Substitutions in a minibinder against an HTH marR-type domain

The target was an HTH marR-type domain-containing protein from Pseudonocardia.

Target sequence: MIRRLHQLHDSIWEKELGGVFTPPQFGVLATLAARPGIHQQKLCSLVALDSSTGSDVVNRLIRAGLIRRRRDEHDRRRYLLELTAKGRASLTETAPSVVEVNARLTRALPESDRAALLAHIDRILSEEPGR

Starting binder: SMSAKEKFKKLYKAGKKFYGKEFEKAYKQARKKGKKKAVDDWLDKNDDYELGAVLTLAIDLEEKM

A model of the two together, with the target as the first chain:
Amino acid sequence: MIRRLHQLHDSIWEKELGGVFTPPQFGVLATLAARPGIHQQKLCSLVALDSSTGSDVVNRLIRAGLIRRRRDEHDRRRYLLELTAKGRASLTETAPSVVEVNARLTRALPESDRAALLAHIDRILSEEPGR
Amino acid sequence: SMSAKEKFKKLYKAGKKFYGKEFEKAYKQARKKGKKKAVDDWLDKNDDYELGAVLTLAIDLEEKM
């Protein structure tokens, strides 16, 4: 059931945003829009990516000129990440389409049922092991 | 090409359509107590970086209008 829901989301995403961003790429950009200048480890945690996958996504976005990385002056073993002007522009253009993906995924649900679903998902995710 | 006003309207309409009153409430809080504080509070309570981005981008576009 959950895997099939994830597959449906991927299918709708491909239709709306195929060739633009993958869901992880959008997640990185969106998180940096909301929390600019955070460490790469924190970013990966927020978007639920392991360090290997997260590094690959970040490197692809850097090569595309959408984000940039610099060493933390106060801890040179860590990197800070932020959107470029190009990255912010691309995110602004695509964000309505990403919201439309979620609207299409849940289109059979009245607004109150959609709100309840999101609340249940948030409750499930908040039970994540901290370790 | 779309103006900042047109981009703002499209983005705000999308956020309101999907998130309903929660989006409107969060947007009002961002206007009142600052974008950074409101978005951080939302992300601390909800694992929804998409809404956080929509709020941030909408405020940024509004400032350009």
């Amino acid at each position: 059931m959950i895997r099939r829901l994830h597959q449906l989301h991927d299918s709708i995403w491909e239709k709306e945003l195929g060739g633009v961003f993958t869901p992880p790429q959008f997640g990185v950009l969106a998180t940096l829009a909301a929390r600019p200048g955070i460490h790469q480890q924190k970013l990966c945690s927020l978007v639920a990516l392991d360090s290997s996958t997260g590094s690959d996504v970040v490197n692809r976005l850097i090569r595309a000129g959408l984000i940039r990385r610099r060493r933390d002056e106060h801890d040179r073993r860590r990197y800070l990440l932020e959107l470029t002007a190009k990255g912010r522009a691309s995110l602004t253009e695509t964000a309505p389409s990403v919201v439309e993906v979620n609207a299409r995924l849940t289109r059979a649900l009245p607004e109150s049922d959609r709100a309840a679903l999101l609340a249940h998902i948030d409750r499930i995710l908040s039970e994540e092991p901290g370790r | 090409s779309m103006s900042a006003k047109e981009k703002f309207k499209k983005l705000y309409k999308a956020g309101k359509k999907f998130y309903g009153k929660e989006f409107e409430k969060a947007y009002k809080q961002a206007r009142k107590k600052g974008k950074k504080k409101a978005v951080d509070d939302w992300l601390d309570k909800n694992d929804d970086y998409e809404l956080g981005a929509v709020l941030t981008l909408a405020i940024d576009l509004e400032e350009k209008m």

All structures and binding effects described here came from computational prediction, not from experiments.

1. The first mutant was L11→R + V39→I + D60→S. In the starting binder, L11 lay against target A95 and P96, V39 touched target A34, and D60 formed a salt bridge with target R88. Predicted binding weakened sharply, and the binder could not be placed reliably. Putting a charge on a nonpolar patch and removing a salt bridge were both plausible causes.

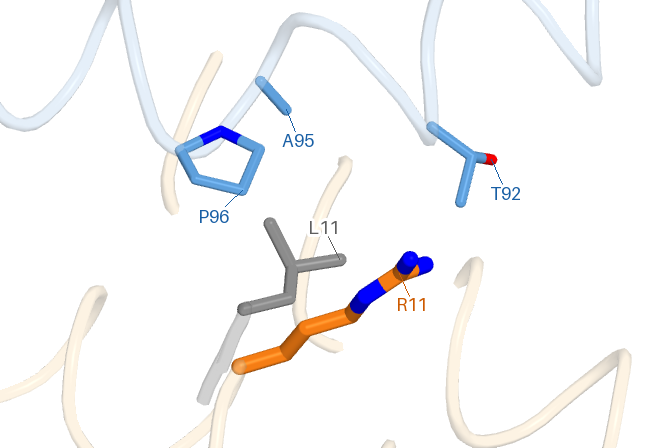
L11→R near target T92, A95 and P96, with the old side chain gray, the new one orange and target residues blue. Dashes in these pictures mark polar contacts in a single prediction; the text goes by what most predictions agree on, which may be fewer bonds.

2. F18→N replaced a helix 1 ring that rested on target V99, N102, A103, R114 and L118. This was predicted to weaken binding. Asparagine kept only the V99 contact and a backbone hydrogen bond to target R114, suggesting that a small polar group could not fill the site.

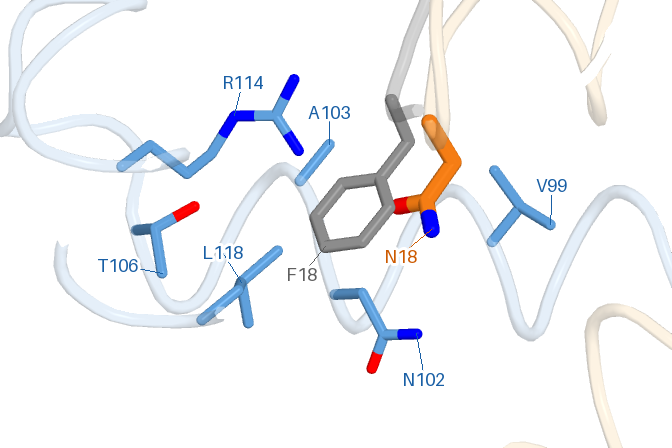
F18→N among target V99, N102, A103, R114 and L118.

3. In K10→L + D47→N + D48→N, K10 had touched target P96, loop residue D47 had a backbone hydrogen bond to target D122, and D48 had no stable partner. Modelled binding weakened. L10 kept its contact and N47 added target L125 and R131, while binder L57 lost target T92. These mixed changes did not clearly explain the decline.

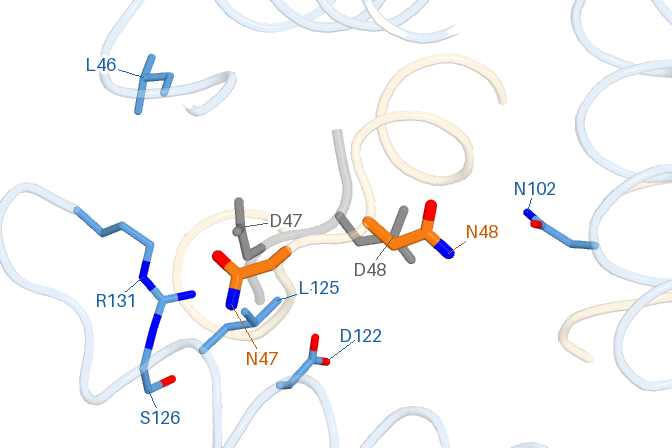
D47→N and D48→N with target D122, L125, S126 and R131.

4. G15→A + W42→Y + D47→N combined the same substitution beside target D122 with changes at G15, which grazed target V99, and W42, which had no lasting contact. The mutant was predicted to strengthen binding and became the baseline. N47 hydrogen-bonded to target D122 and S126 and touched L125, while A15 and Y42 gained no contacts. Removing a negative charge beside D122 may have helped, but its share could not be separated.

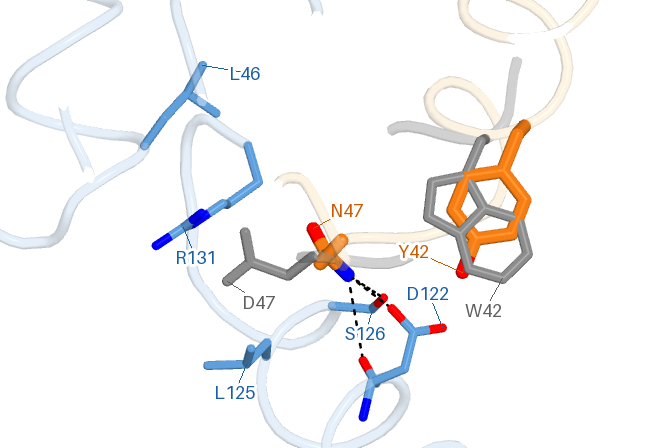
D47→N and W42→Y with target D122, L125, S126 and R131.

5. T56→I altered a helix 4 residue that brushed target A33 and A34. Predicted binding strengthened, and the substitution was kept. I56 only skimmed target A33 and R88, although binder L43 and N46 gained backbone hydrogen bonds to target R131. The benefit may have been indirect, since isoleucine generally suits a helix better than threonine.

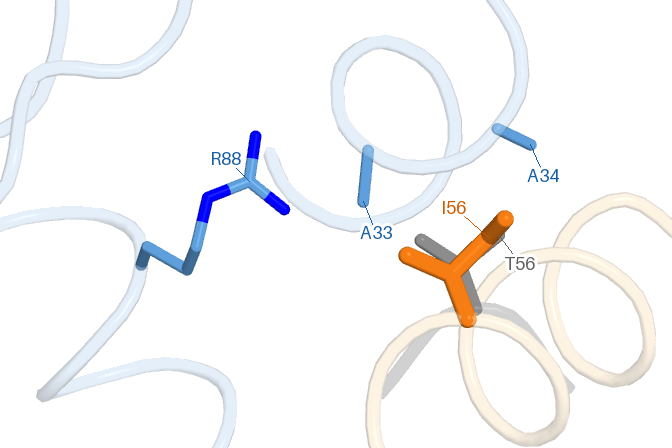
T56→I beside target A33, A34 and R88.

6. Next came L43→F + V54→I + L57→V. L43 had contacted target R35 and R131, V54 had grazed target V99, and L57 had leaned on target L91 and T92. The combination was predicted to weaken binding greatly. The new side chains still packed against the target, but the backbone bonds to R131 and binder D40's salt bridge to target R35 disappeared. The altered shapes perhaps shifted how the helices sat.

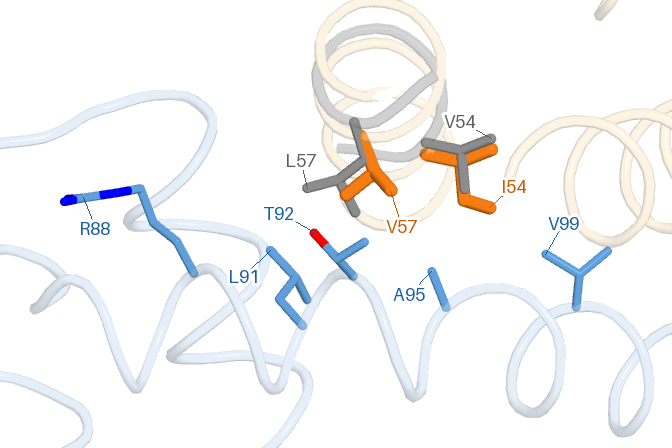
L57→V and V54→I with target L91, T92, A95 and V99.

7. Y49→K + E50→K changed neighbors in helix 4. Y49 had covered target T31, R35 and L46, while E50 touched target F26 and hydrogen-bonded to N102. Computed binding was far weaker. K49 retained only L46, and K50 touched target F26 and V98 without the hydrogen bond. Lost aromatic packing and extra positive charge near target R35 probably contributed.

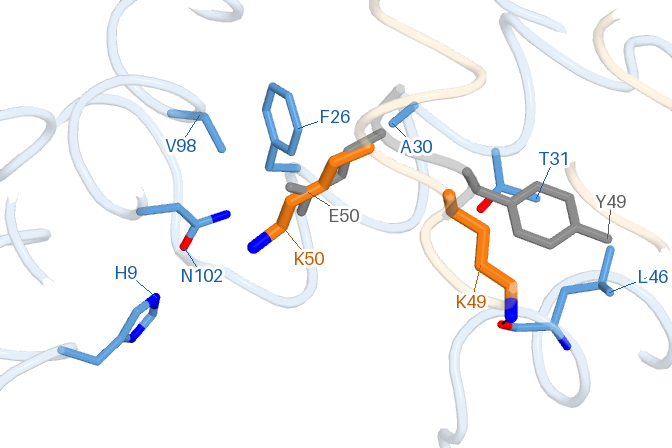
Y49→K and E50→K with target F26, T31, L46, V98 and N102.

8. K7→Q + V54→I involved two marginal contacts, K7 with target E93 and V54 with target V99. The pair was predicted to strengthen binding and joined the baseline. Q7 remained peripheral, whereas I54 settled against V99. Its extra carbon may have filled a gap, although Q7 could have contributed, and I54 had not rescued mutant 6.

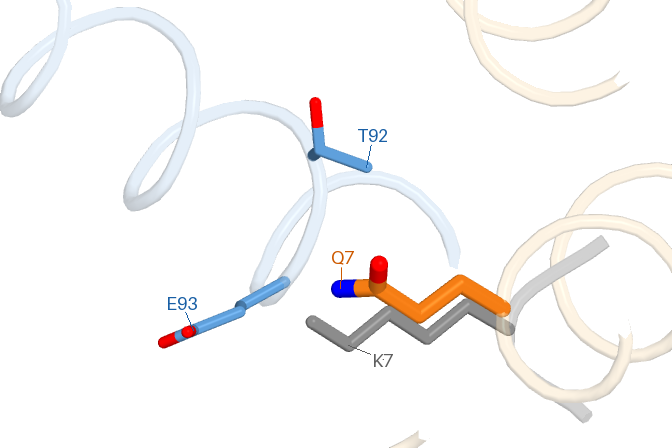
K7→Q near target T92 and E93.

9. In M2→L + K10→L, M2 had no steady partner and K10 lay on target P96. Predicted binding was essentially unchanged, so the baseline stayed. L10 also touched P96, presumably doing the same job as lysine's hydrocarbon stem.

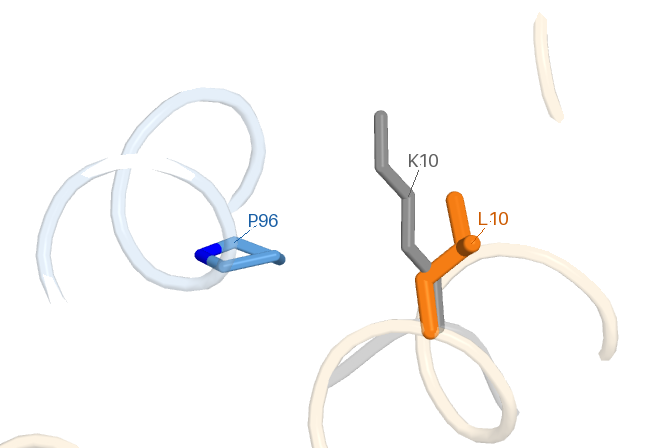
K10→L beside target P96.

10. M2→L + K17→R paired that noncontacting position with K17, which formed a salt bridge with target E100, touched A103 and made a backbone hydrogen bond to R114. Modelled binding held level. Arginine preserved both polar interactions but lost A103, consistent with charge mattering more than shape here.

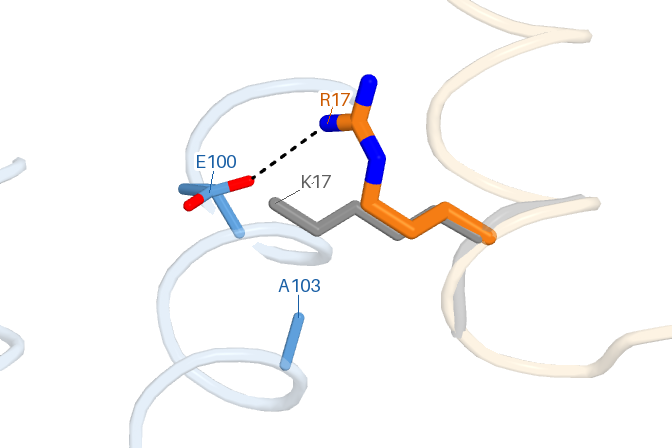
K17→R with target E100 and A103.

11. L11→W + K21→M changed the leucine on target A95 and P96 and a helix 2 lysine with a backbone hydrogen bond to target E111. This was predicted to weaken binding substantially. M21 kept that bond and W11 added target T92, while binder N47 lost its packing against target R131. Tryptophan may have been too bulky, but the contacts gave no clear explanation.

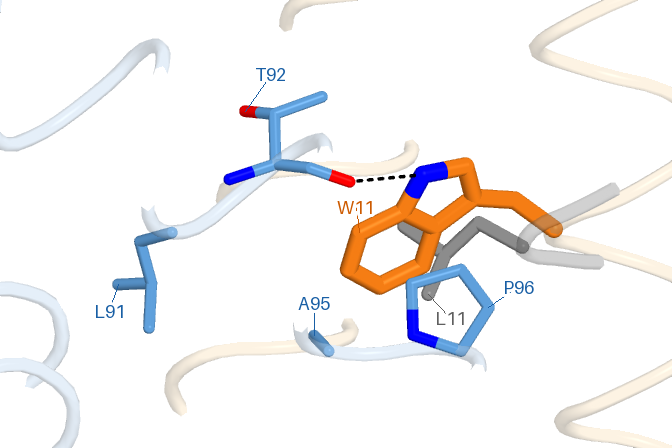
L11→W with target L91, T92, A95 and P96.

12. K17→R was then tried alone, at the lysine contacting target E100, A103 and R114. It made no appreciable difference to predicted binding. The salt bridge and backbone bond again survived, so either positive residue seemed adequate.

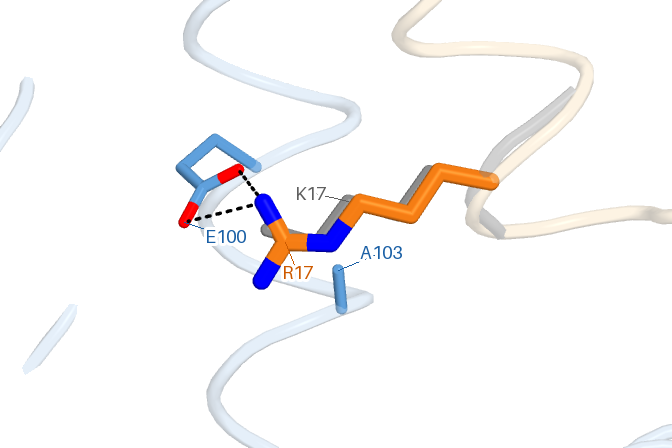
K17→R near target E100 and A103.

13. A4→P + D48→N affected A4, which had no steady target contact, and D48, which just reached target D122. Computed binding stayed about the same. Neither new residue gained a partner, and binder K17, K21 and I54 lost contacts with target E100, E111 and V99, respectively. Those interactions were apparently dispensable in this mutant.

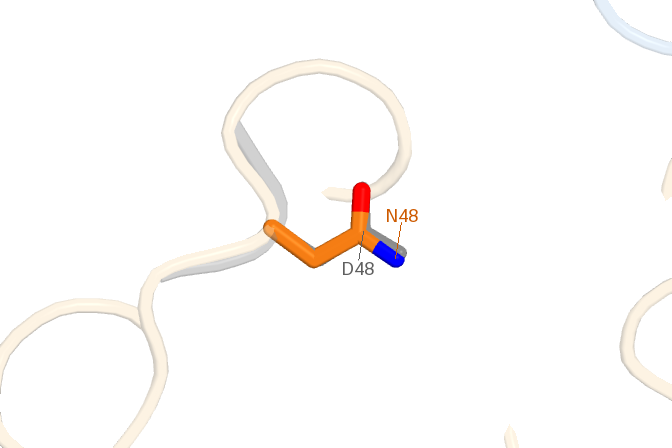
D48→N on the binder.

14. F18→A + L61→S removed the ring lying between target V99 and L118 and a leucine resting on target T92. Predicted binding weakened steeply. A18 packed only against target A103, and S61 scarcely reached T92. Binder Y19 picked up target V99 and N102, but this seemingly could not replace the lost hydrophobic surface.

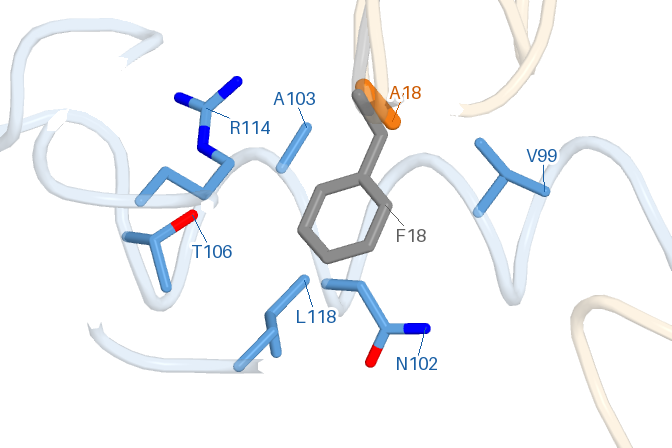
F18→A among target V99, N102, A103, R114 and L118.

15. D40→E + D44→W replaced two helix 3 aspartates, each salt-bridged to target R35. The mutant was predicted to weaken binding severely. E40 made no stable contact and W44 merely brushed R35. Losing both bridges was the likely cause, and retaining the charge at position 40 had not been enough to keep its bridge.

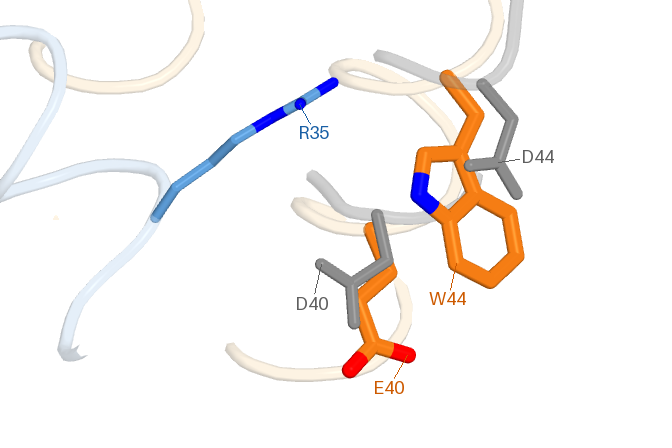
D44→W and D40→E beside target R35.

16. K10→L + K17→R + E62→L changed the lysines facing target P96 and E100, plus a glutamate without a steady partner. Predicted binding was comparable to the baseline. L10 and R17 kept those partners and L62 found none, so the added hydrophobicity apparently offered the interface little.

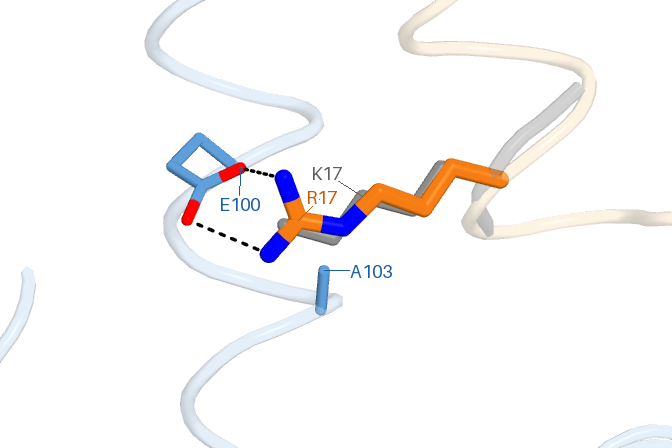
K17→R alongside target E100 and A103.

17. In L11→R + E50→K + D60→L, L11 had sat on target A95 and P96, E50 on target F26, and D60 only lightly on target R88. Modelled binding weakened drastically, and no trustworthy placement emerged. Both new positive residues had appeared in earlier large losses, making them suspects, though neither was tested alone.

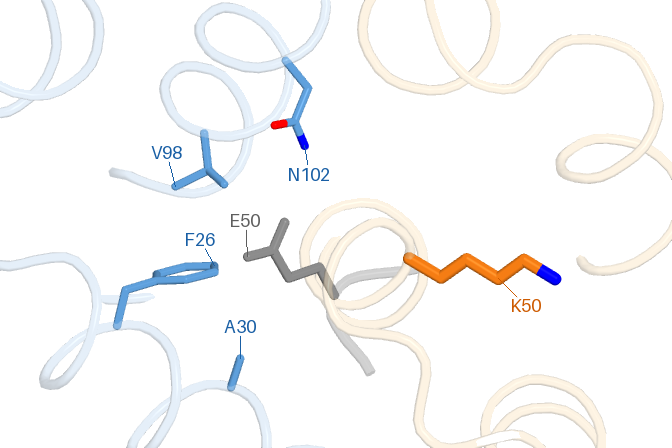
E50→K with target F26, A30, V98 and N102.

18. K10→L by itself changed the residue against target P96. Binding was predicted to stay much the same. Leucine kept the contact, again suggesting that it needed no charge.

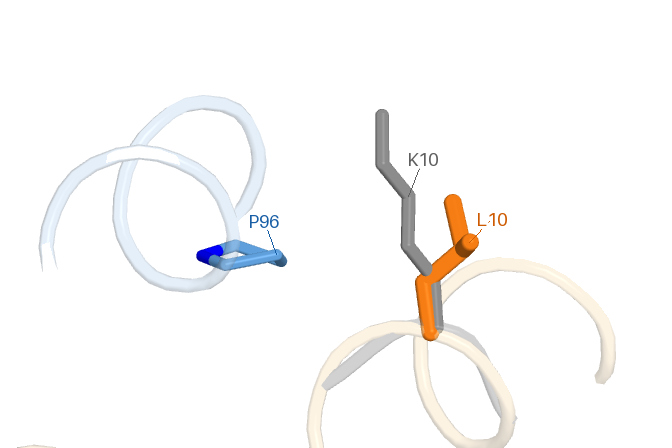
K10→L next to target P96.

19. F18→H + L43→A altered the ring spanning target V99, N102, A103, R114 and L118, and the leucine against target R35. The pair was predicted to weaken binding markedly. H18 no longer packed against R114 or L118, A43 lost its contact, and binder N47 lost backbone hydrogen bonds with target D122. Smaller side chains probably left both sites underfilled.

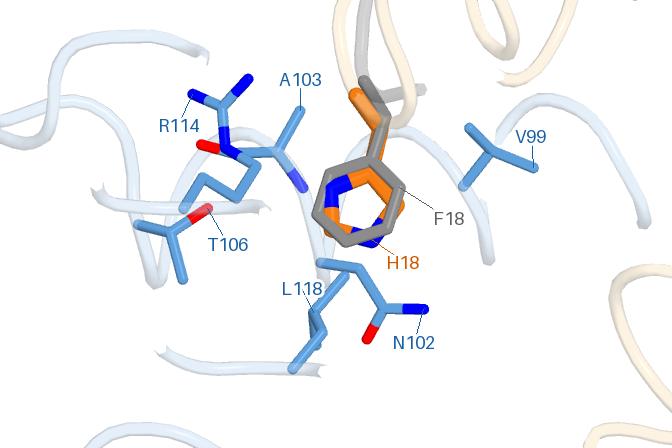
F18→H among target V99, N102, A103, R114 and L118.

The best design was mutant 8, carrying K7→Q + G15→A + W42→Y + D47→N + V54→I + T56→I relative to the start. Together, these were predicted to strengthen binding greatly.

Final binder: SMSAKEQFKKLYKAAKKFYGKEFEKAYKQARKKGKKKAVDDYLDKNNDYELGAILILAIDLEEKM

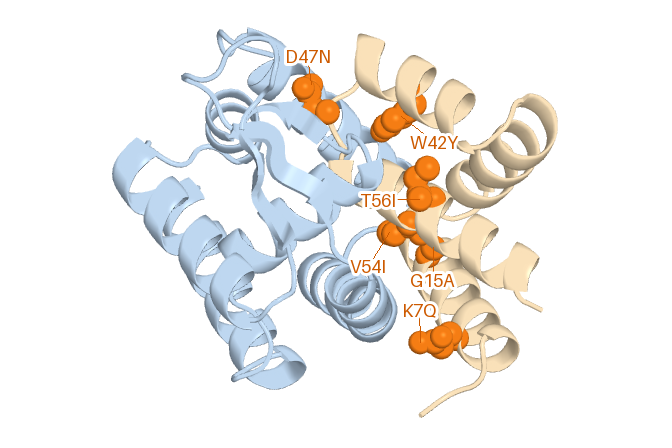
The final complex, with the target pale blue, the binder pale orange and substituted side chains as orange spheres.

The predictions favored a large hydrophobic ring at binder position 18, against the target surface from V99 to L118. Aliphatic binder residues L11, A14, I54, L57 and L61 covered the target helix from L91 to V99, with I56 helping from the edge. Binder Y49 supplied aromatic packing on target T31, R35 and L46, and E50 lay against target F26. The favored polar arrangement placed binder D40 and D44 around target R35, supported by binder L43, and neutral N47 in a hydrogen-bond network with target D122, S126 and R131.

Binder position 10 accepted lysine or leucine, and position 17 lysine or arginine. The predictions disfavored a smaller or more polar residue at 18. They also disfavored combinations that put arginine or tryptophan at 11, lysines at 49 and 50, or phenylalanine or alanine at 43, or that broke the salt bridges to target R35, though none of those substitutions was tested alone.